# A nanobody interface with the UPF0235 protein CR990_00020

The target was CR990_00020, a bacterial protein of the UPF0235 family. The site lay mainly on its strands and neighboring loops, where charged side chains mingled with hydrophobic ones.

Target sequence: MTGAANADWLEENAEGLVLRIYVQPRASRNAVAGVHDSRLKLRLAAPPVDGAANKMCLKYLAKLLKRPKSDLEIISGASSRNKRIFCRVPDAAARRAAVNGLLDLAGQGRAEHFSGP

Starting nanobody (VHH) sequence: QVQLQESGGGLVAAGGSLRLSCAASGNTDGIIAMGWYRQAPGKERELVASILREGGPSYADSVKGRFTISRDNAKNTVYLAMASLKPEDTAVYYCAALVVSEGGYSPSSFSLNTYWGQGTQVTVSS

The predicted pose of the binder on its target:
Amino acid sequence: MTGAANADWLEENAEGLVLRIYVQPRASRNAVAGVHDSRLKLRLAAPPVDGAANKMCLKYLAKLLKRPKSDLEIISGASSRNKRIFCRVPDAAARRAAVNGLLDLAGQGRAEHFSGP
Amino acid sequence: QVQLQESGGGLVAAGGSLRLSCAASGNTDGIIAMGWYRQAPGKERELVASILREGGPSYADSVKGRFTISRDNAKNTVYLAMASLKPEDTAVYYCAALVVSEGGYSPSSFSLNTYWGQGTQVTVSS
């Protein structure tokens, strides 16, 4: 019962990950800000206009997941702060590492120690 | 709720070319990726190439530079152009579609499912 590595903001299969994200733009730096309302909360250093937040969201997630941006896609919520994002990770070892890394960030509130390049 | 129809397989000499097609029908709005897998006799099914709805293609190392995946979103169709074919490319090729569906009426519910075509045989003779 305890120790299951499931989260209600993350779904996985053999092809990749679907993430439920809440985006908070206008931040001073990019950060993972925990889990709220069954979504991984991201603070993004981007204005909330002209798709800038979407571009920064994909850029930051790609960095966190160690995947090229071309493997990520907003699958719903492009004009909403509530987004679903797919990340292609067909290699099982890479996918497990990405999941564990995100769970660690979300579960420990380490948002304050990540700064973007 | 997605149906996939492959075509374009067949017998071809080594060094030759084939183009596979896969048309998706049904509830295609939830498709976020399409791709091709293959299975040779006695082997496990392996990913060959995939393409995202808005993002880019990805290829297995064994086919990079020889195979090209592309899509026609108006027809909900994905293609695999296969060139410089080798006998080791002989397999049944399966079209796959990755679909996100909403589960119930709750915004937190969803499912991620892969739908498969029936497969098309590609045979490369030496």

All structures and binding changes here were predicted by computation, and none was observed experimentally. Numbering runs sequentially along each chain, without an antibody scheme.

At the start, the binder's CDR2 loop lay against target S70, D71, E73, F86 and R88, while CDR1 touched target I75 and F86. CDR3 spread across a patch including target E11, V18, R20 and R84, and the framework met target E15 and P90.

## Polar and aromatic positions in CDR2 and CDR3

Step 1 changed S to E at position 50 and R to S at position 53, both in CDR2, and predicted binding was far weaker. Binder S50 had hydrogen-bonded to target R88, and binder R53 had formed a salt bridge with target E73. The variant could not be placed reliably, so disruption of either pairing was only a possible cause.

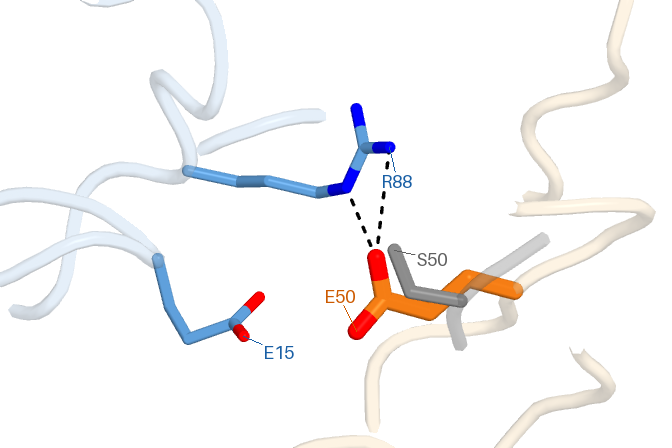
S to E at position 50 beside target E15 and R88, with the old side chain gray, the new one orange and target residues blue. Dashes in these pictures mark polar contacts in a single prediction; the text counts only contacts that most of the models share.

Step 2 tried S to F at position 109 and F to V at position 110 in CDR3, leaving computed binding about level. Position 109 made no lasting contact in either form. Binder F110 had rested on target E11, V18 and R20, whereas the valine met target R84. Binder L112 gained contact with target F86, and binder E102 lost its salt bridge to target R84. These changes may have offset one another, and the starting design was retained.

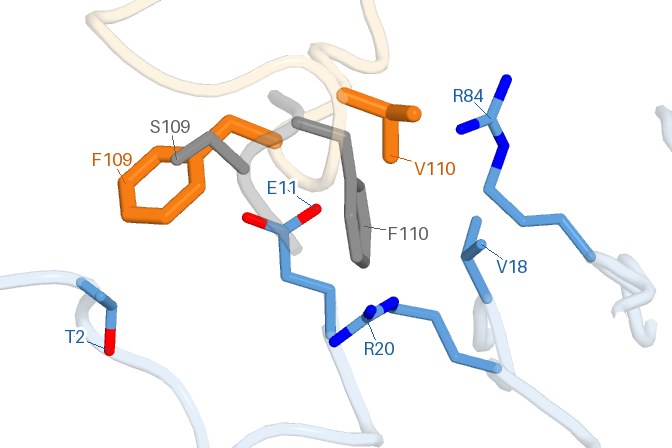
F to V at position 110 and S to F at position 109, with target T2, E11, V18, R20 and R84.

Step 3 paired S to E at position 50 with R to H at position 53 and was strongly disfavored by the calculation. No dependable bound arrangement emerged. Histidine, shorter than arginine and usually neutral, was plausibly a poor partner for target E73, but the glutamate shared with step 1 could equally have explained both results.

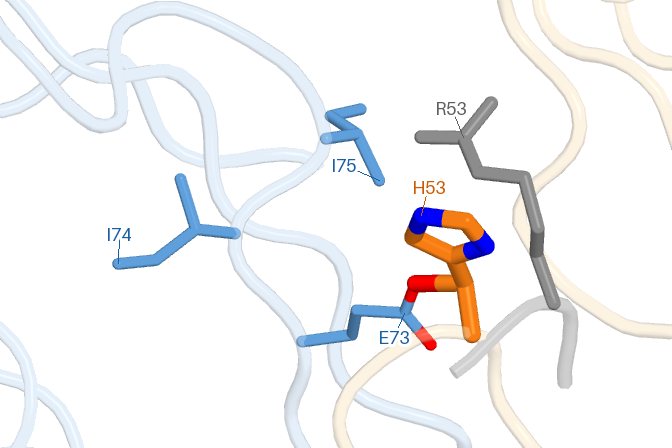
R to H at position 53, near target E73, I74 and I75.

In step 4, E to D at position 102 in CDR3 made essentially no difference to predicted binding. The shorter acid kept the salt bridge with target R84, which binder F110 now also touched. Either acid apparently served, and the substitution was not adopted.

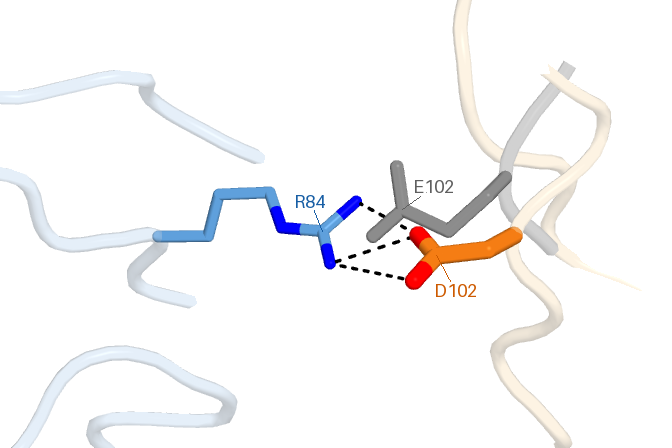
E to D at position 102, beside target R84.

## The surface around target F86 and R88

Step 5 changed only L to T at position 52 in CDR2, and computed binding went down sharply. The leucine had nestled among target D71, E73, F86 and R88, while the variant had no trustworthy placement. Even charged side chains have carbon stretches that a leucine can cover, and the smaller, more polar threonine probably covered them poorly.

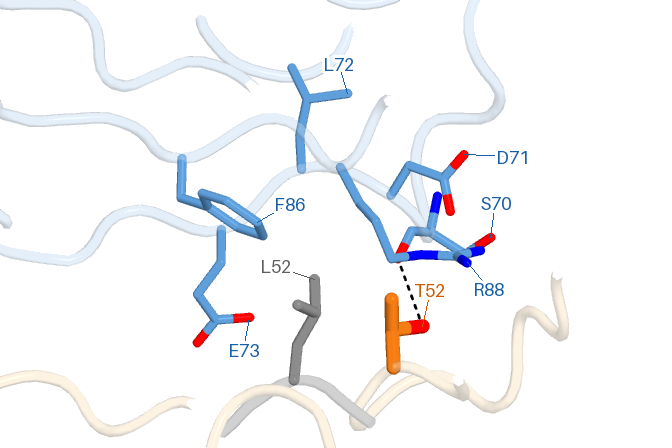
L to T at position 52, among target S70, D71, L72, E73, F86 and R88.

Step 6 combined I to P at position 32 in CDR1 with L to K at position 52, giving much weaker predicted binding. Binder I32 had lain against target I75 and F86, and the new contacts could not be established. Proline might have distorted the loop, or lysine might have brought an unwelcome charge near target R88. The starting design remained the best design so far.

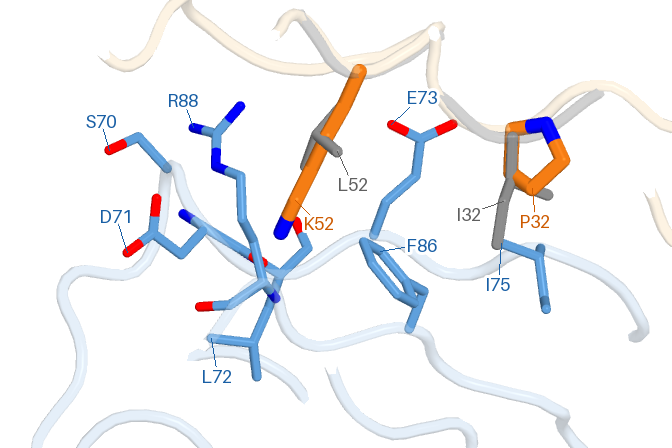
L to K at position 52 and I to P at position 32, overlaid on the earlier pose, with target residues including E73, I75, F86 and R88.

Step 7 introduced S to Y at position 58 in CDR2 and S to T at position 111 in CDR3, and the calculation favored the pair. Binder S58 had touched only target R88, but the tyrosine also reached target P90. Aromatic rings sit well against both arginine and proline. Position 111 had no persistent contact before or after, although its contribution was not tested separately. Both substitutions were carried forward.

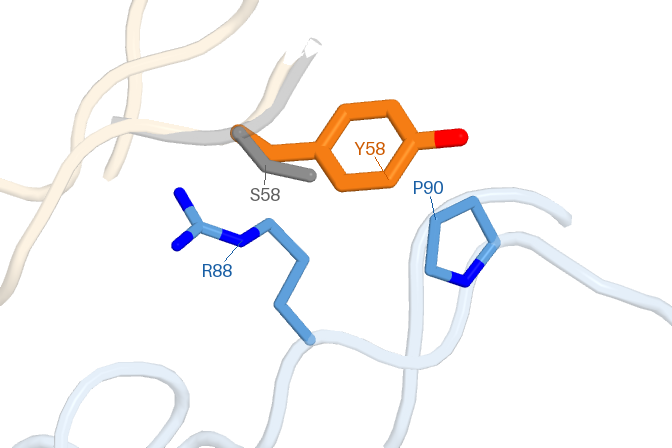
S to Y at position 58, with target R88 and P90.

## Hydrophobic side chains across the loops

With L to T at position 98 and L to R at position 112, both in CDR3, step 8 sent computed binding far below that of the best design so far. Binder L98 had leaned on target E15 and F86, which threonine only grazed. Binder L112 had covered target E11, E12, N13 and V18, whereas arginine found no stable partner. The nanobody shifted, making some new contacts but losing the hydrogen bond from its Y37 to target E15. Lost hydrophobic packing was a plausible cause.

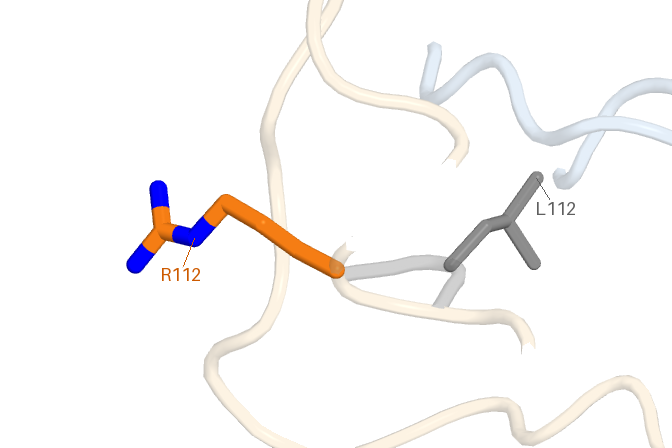
L to R at position 112, with the old binder overlaid on the new pose and no target residue near enough to draw.

Step 9, L to T at position 52 with S to N at position 108 in CDR3, was heavily disfavored by the calculation. Binder S108 had merely brushed target D8, R20 and S38, and the variant's placement was uncertain. Given step 5, losing the leucine was probably enough to explain the result.

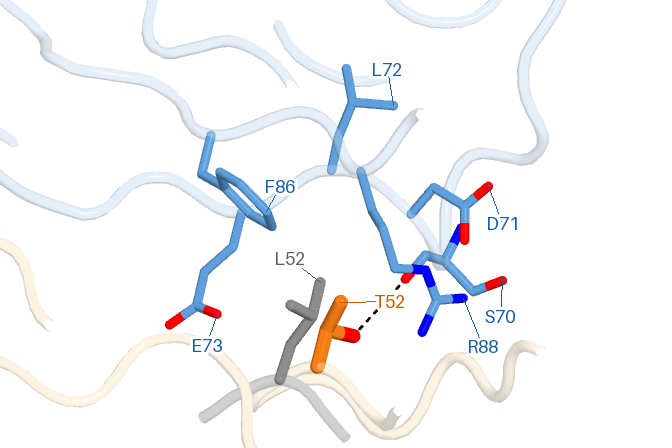
L to T at position 52, with target S70, D71, L72, E73, F86 and R88.

Step 10 changed F to L at position 110 and L to H at position 112, and predicted binding was weaker. Position 110 traded target E11, V18 and R20 for E12, while the histidine only skimmed target N13. A new backbone hydrogen bond between binder S101 and target R84 apparently did not make up for the lost packing. The design from step 7 stayed in place.

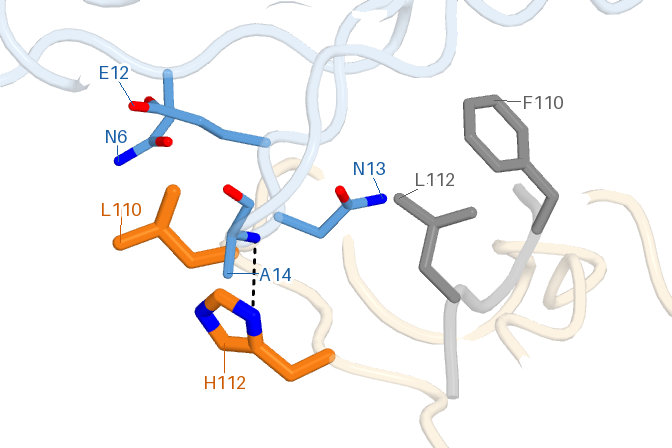
F to L at position 110 and L to H at position 112 near target N6, E12, N13 and A14, with the old binder overlaid on the new pose.

Step 11 made a single CDR1 substitution, A to L at position 33, and computed binding went up. Alanine had made no consistent contact, but leucine reached target E15 and F86, probably filling unused space beside the aromatic ring. The salt bridge between binder E102 and target R84 disappeared, suggesting it was dispensable. This became the best design so far.

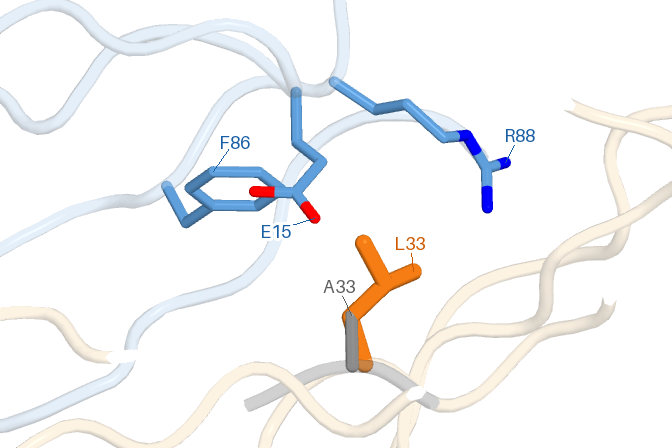
A to L at position 33, with target E15, F86 and R88.

## The rim and center of the interface

In step 12, S to K at position 108 and L to N at position 112 left predicted binding about the same. Binder S108 had only grazed target R84, whereas lysine formed a salt bridge with target D8. Position 112 kept target N13 but lost target V18, which binder V100 picked up. The gains may have balanced the loss, and neither substitution was kept.

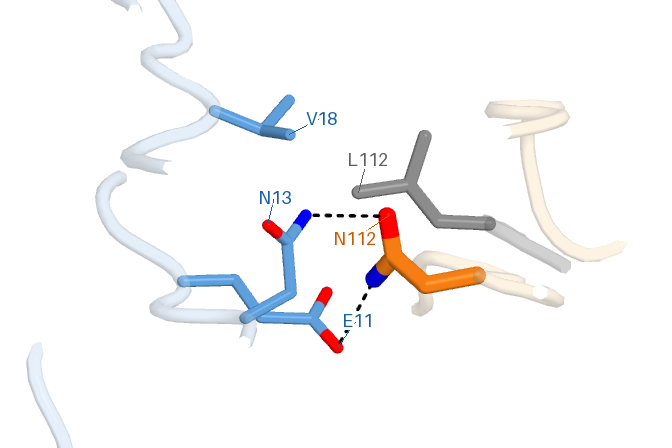
L to N at position 112, with target E11, N13 and V18.

Step 13 joined S to L at position 50 with F to M at position 110, and computed binding fell steeply. Binder S50, only lightly touching target R88 in the best design so far, gave way to a leucine lying against it. Position 110 kept target V18 and exchanged target R84 for R20, while binder L98 lost target E15. A larger residue at 50 might have crowded the interface, but the contacts did not clearly explain so large a drop.

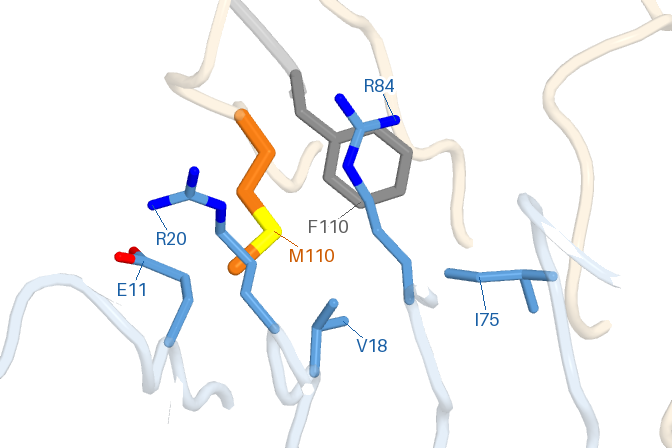
F to M at position 110, with target E11, V18, R20, I75 and R84.

Step 14, G to S at position 30 in CDR1, was roughly neutral in the calculation. Neither residue engaged the target steadily, and glycine was retained.

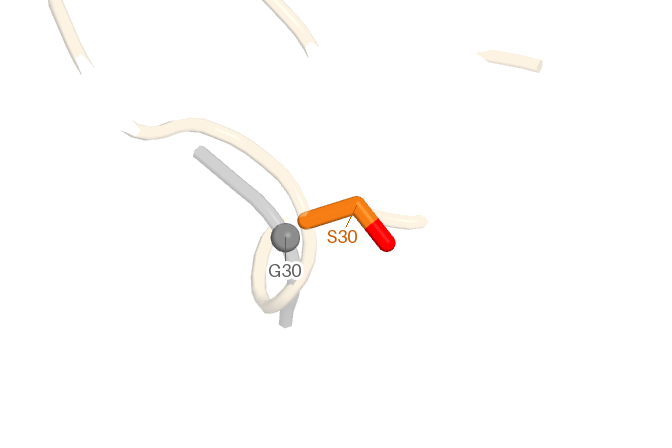
G to S at position 30, with no target residue near enough to draw.

Step 15 made two CDR3 substitutions, F to D at position 110 and T to K at position 114, and predicted binding was stronger. Binder T114 had hydrogen-bonded to target E15, while lysine lay against that glutamate and formed a salt bridge. Position 110 gave up target V18 and R84 and put a negative charge near target E11, normally a liability. However, binder T111 now hydrogen-bonded to target E11 and touched target V18, although binder L33 lost target F86. The new contacts plausibly outweighed the costs, and both substitutions were carried forward without either being isolated.

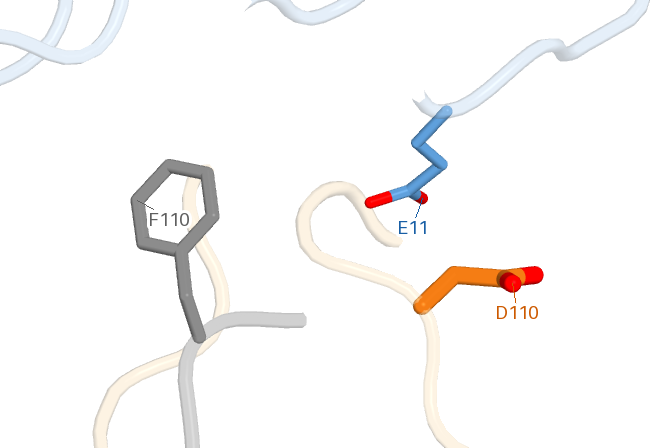
F to D at position 110 near target E11, with the old binder overlaid on the new pose.

Step 16 tried L to W at position 33 and L to W at position 52, which the calculation strongly disfavored. Binder L33 had contacted target E15, and binder L52 had sat among target D71, E73, F86 and R88. No reliable complex was predicted, perhaps because one or both tryptophans were too bulky.

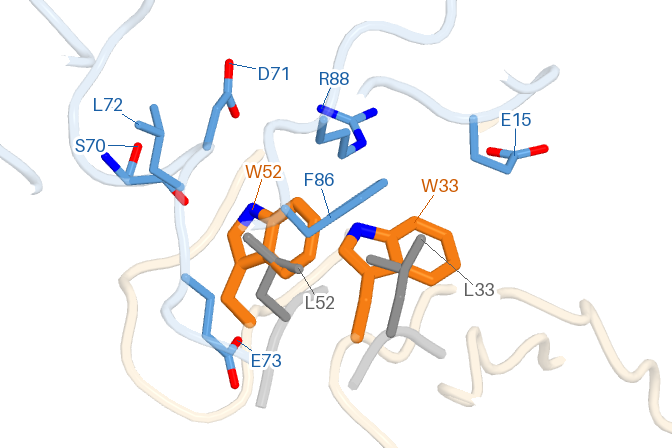
L to W at positions 52 and 33, with target residues including E15, D71, E73, F86 and R88.

## The whole interface

The best design overall came from step 15, with far stronger predicted binding than the start and a confidently modelled interface. It carried A to L at position 33, S to Y at 58, F to D at 110, S to T at 111 and T to K at 114.

Final sequence: QVQLQESGGGLVAAGGSLRLSCAASGNTDGIILMGWYRQAPGKERELVASILREGGPYYADSVKGRFTISRDNAKNTVYLAMASLKPEDTAVYYCAALVVSEGGYSPSSDTLNKYWGQGTQVTVSS

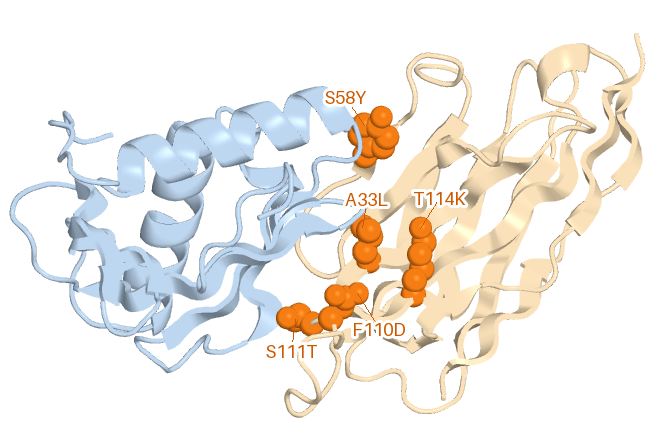
The final complex, with the target pale blue, the binder pale orange and side chains that differ from the start as orange spheres.

The predictions favored a binder anchored by CDR2, with leucine at 52, a small serine at 50 beside target R88, and arginine at 53 paired with target E73. Around that anchor they favored medium-sized hydrophobic side chains, retained at 32 and 98 and added at 33. Within paired substitutions, they also favored tyrosine at 58 against target R88 and P90, and lysine at 114 opposite target E15. Binder T111 and L112 covered target V18, while position 110 did not need to be aromatic.

The clearest thing to avoid was replacing binder L52, since every variant that did so was strongly disfavored by the calculation. Larger residues at 50, loss of arginine at 53, proline at 32, tryptophan at 33, threonine at 98, and arginine or histidine at 112 also appeared only in disfavored designs, though always alongside another substitution.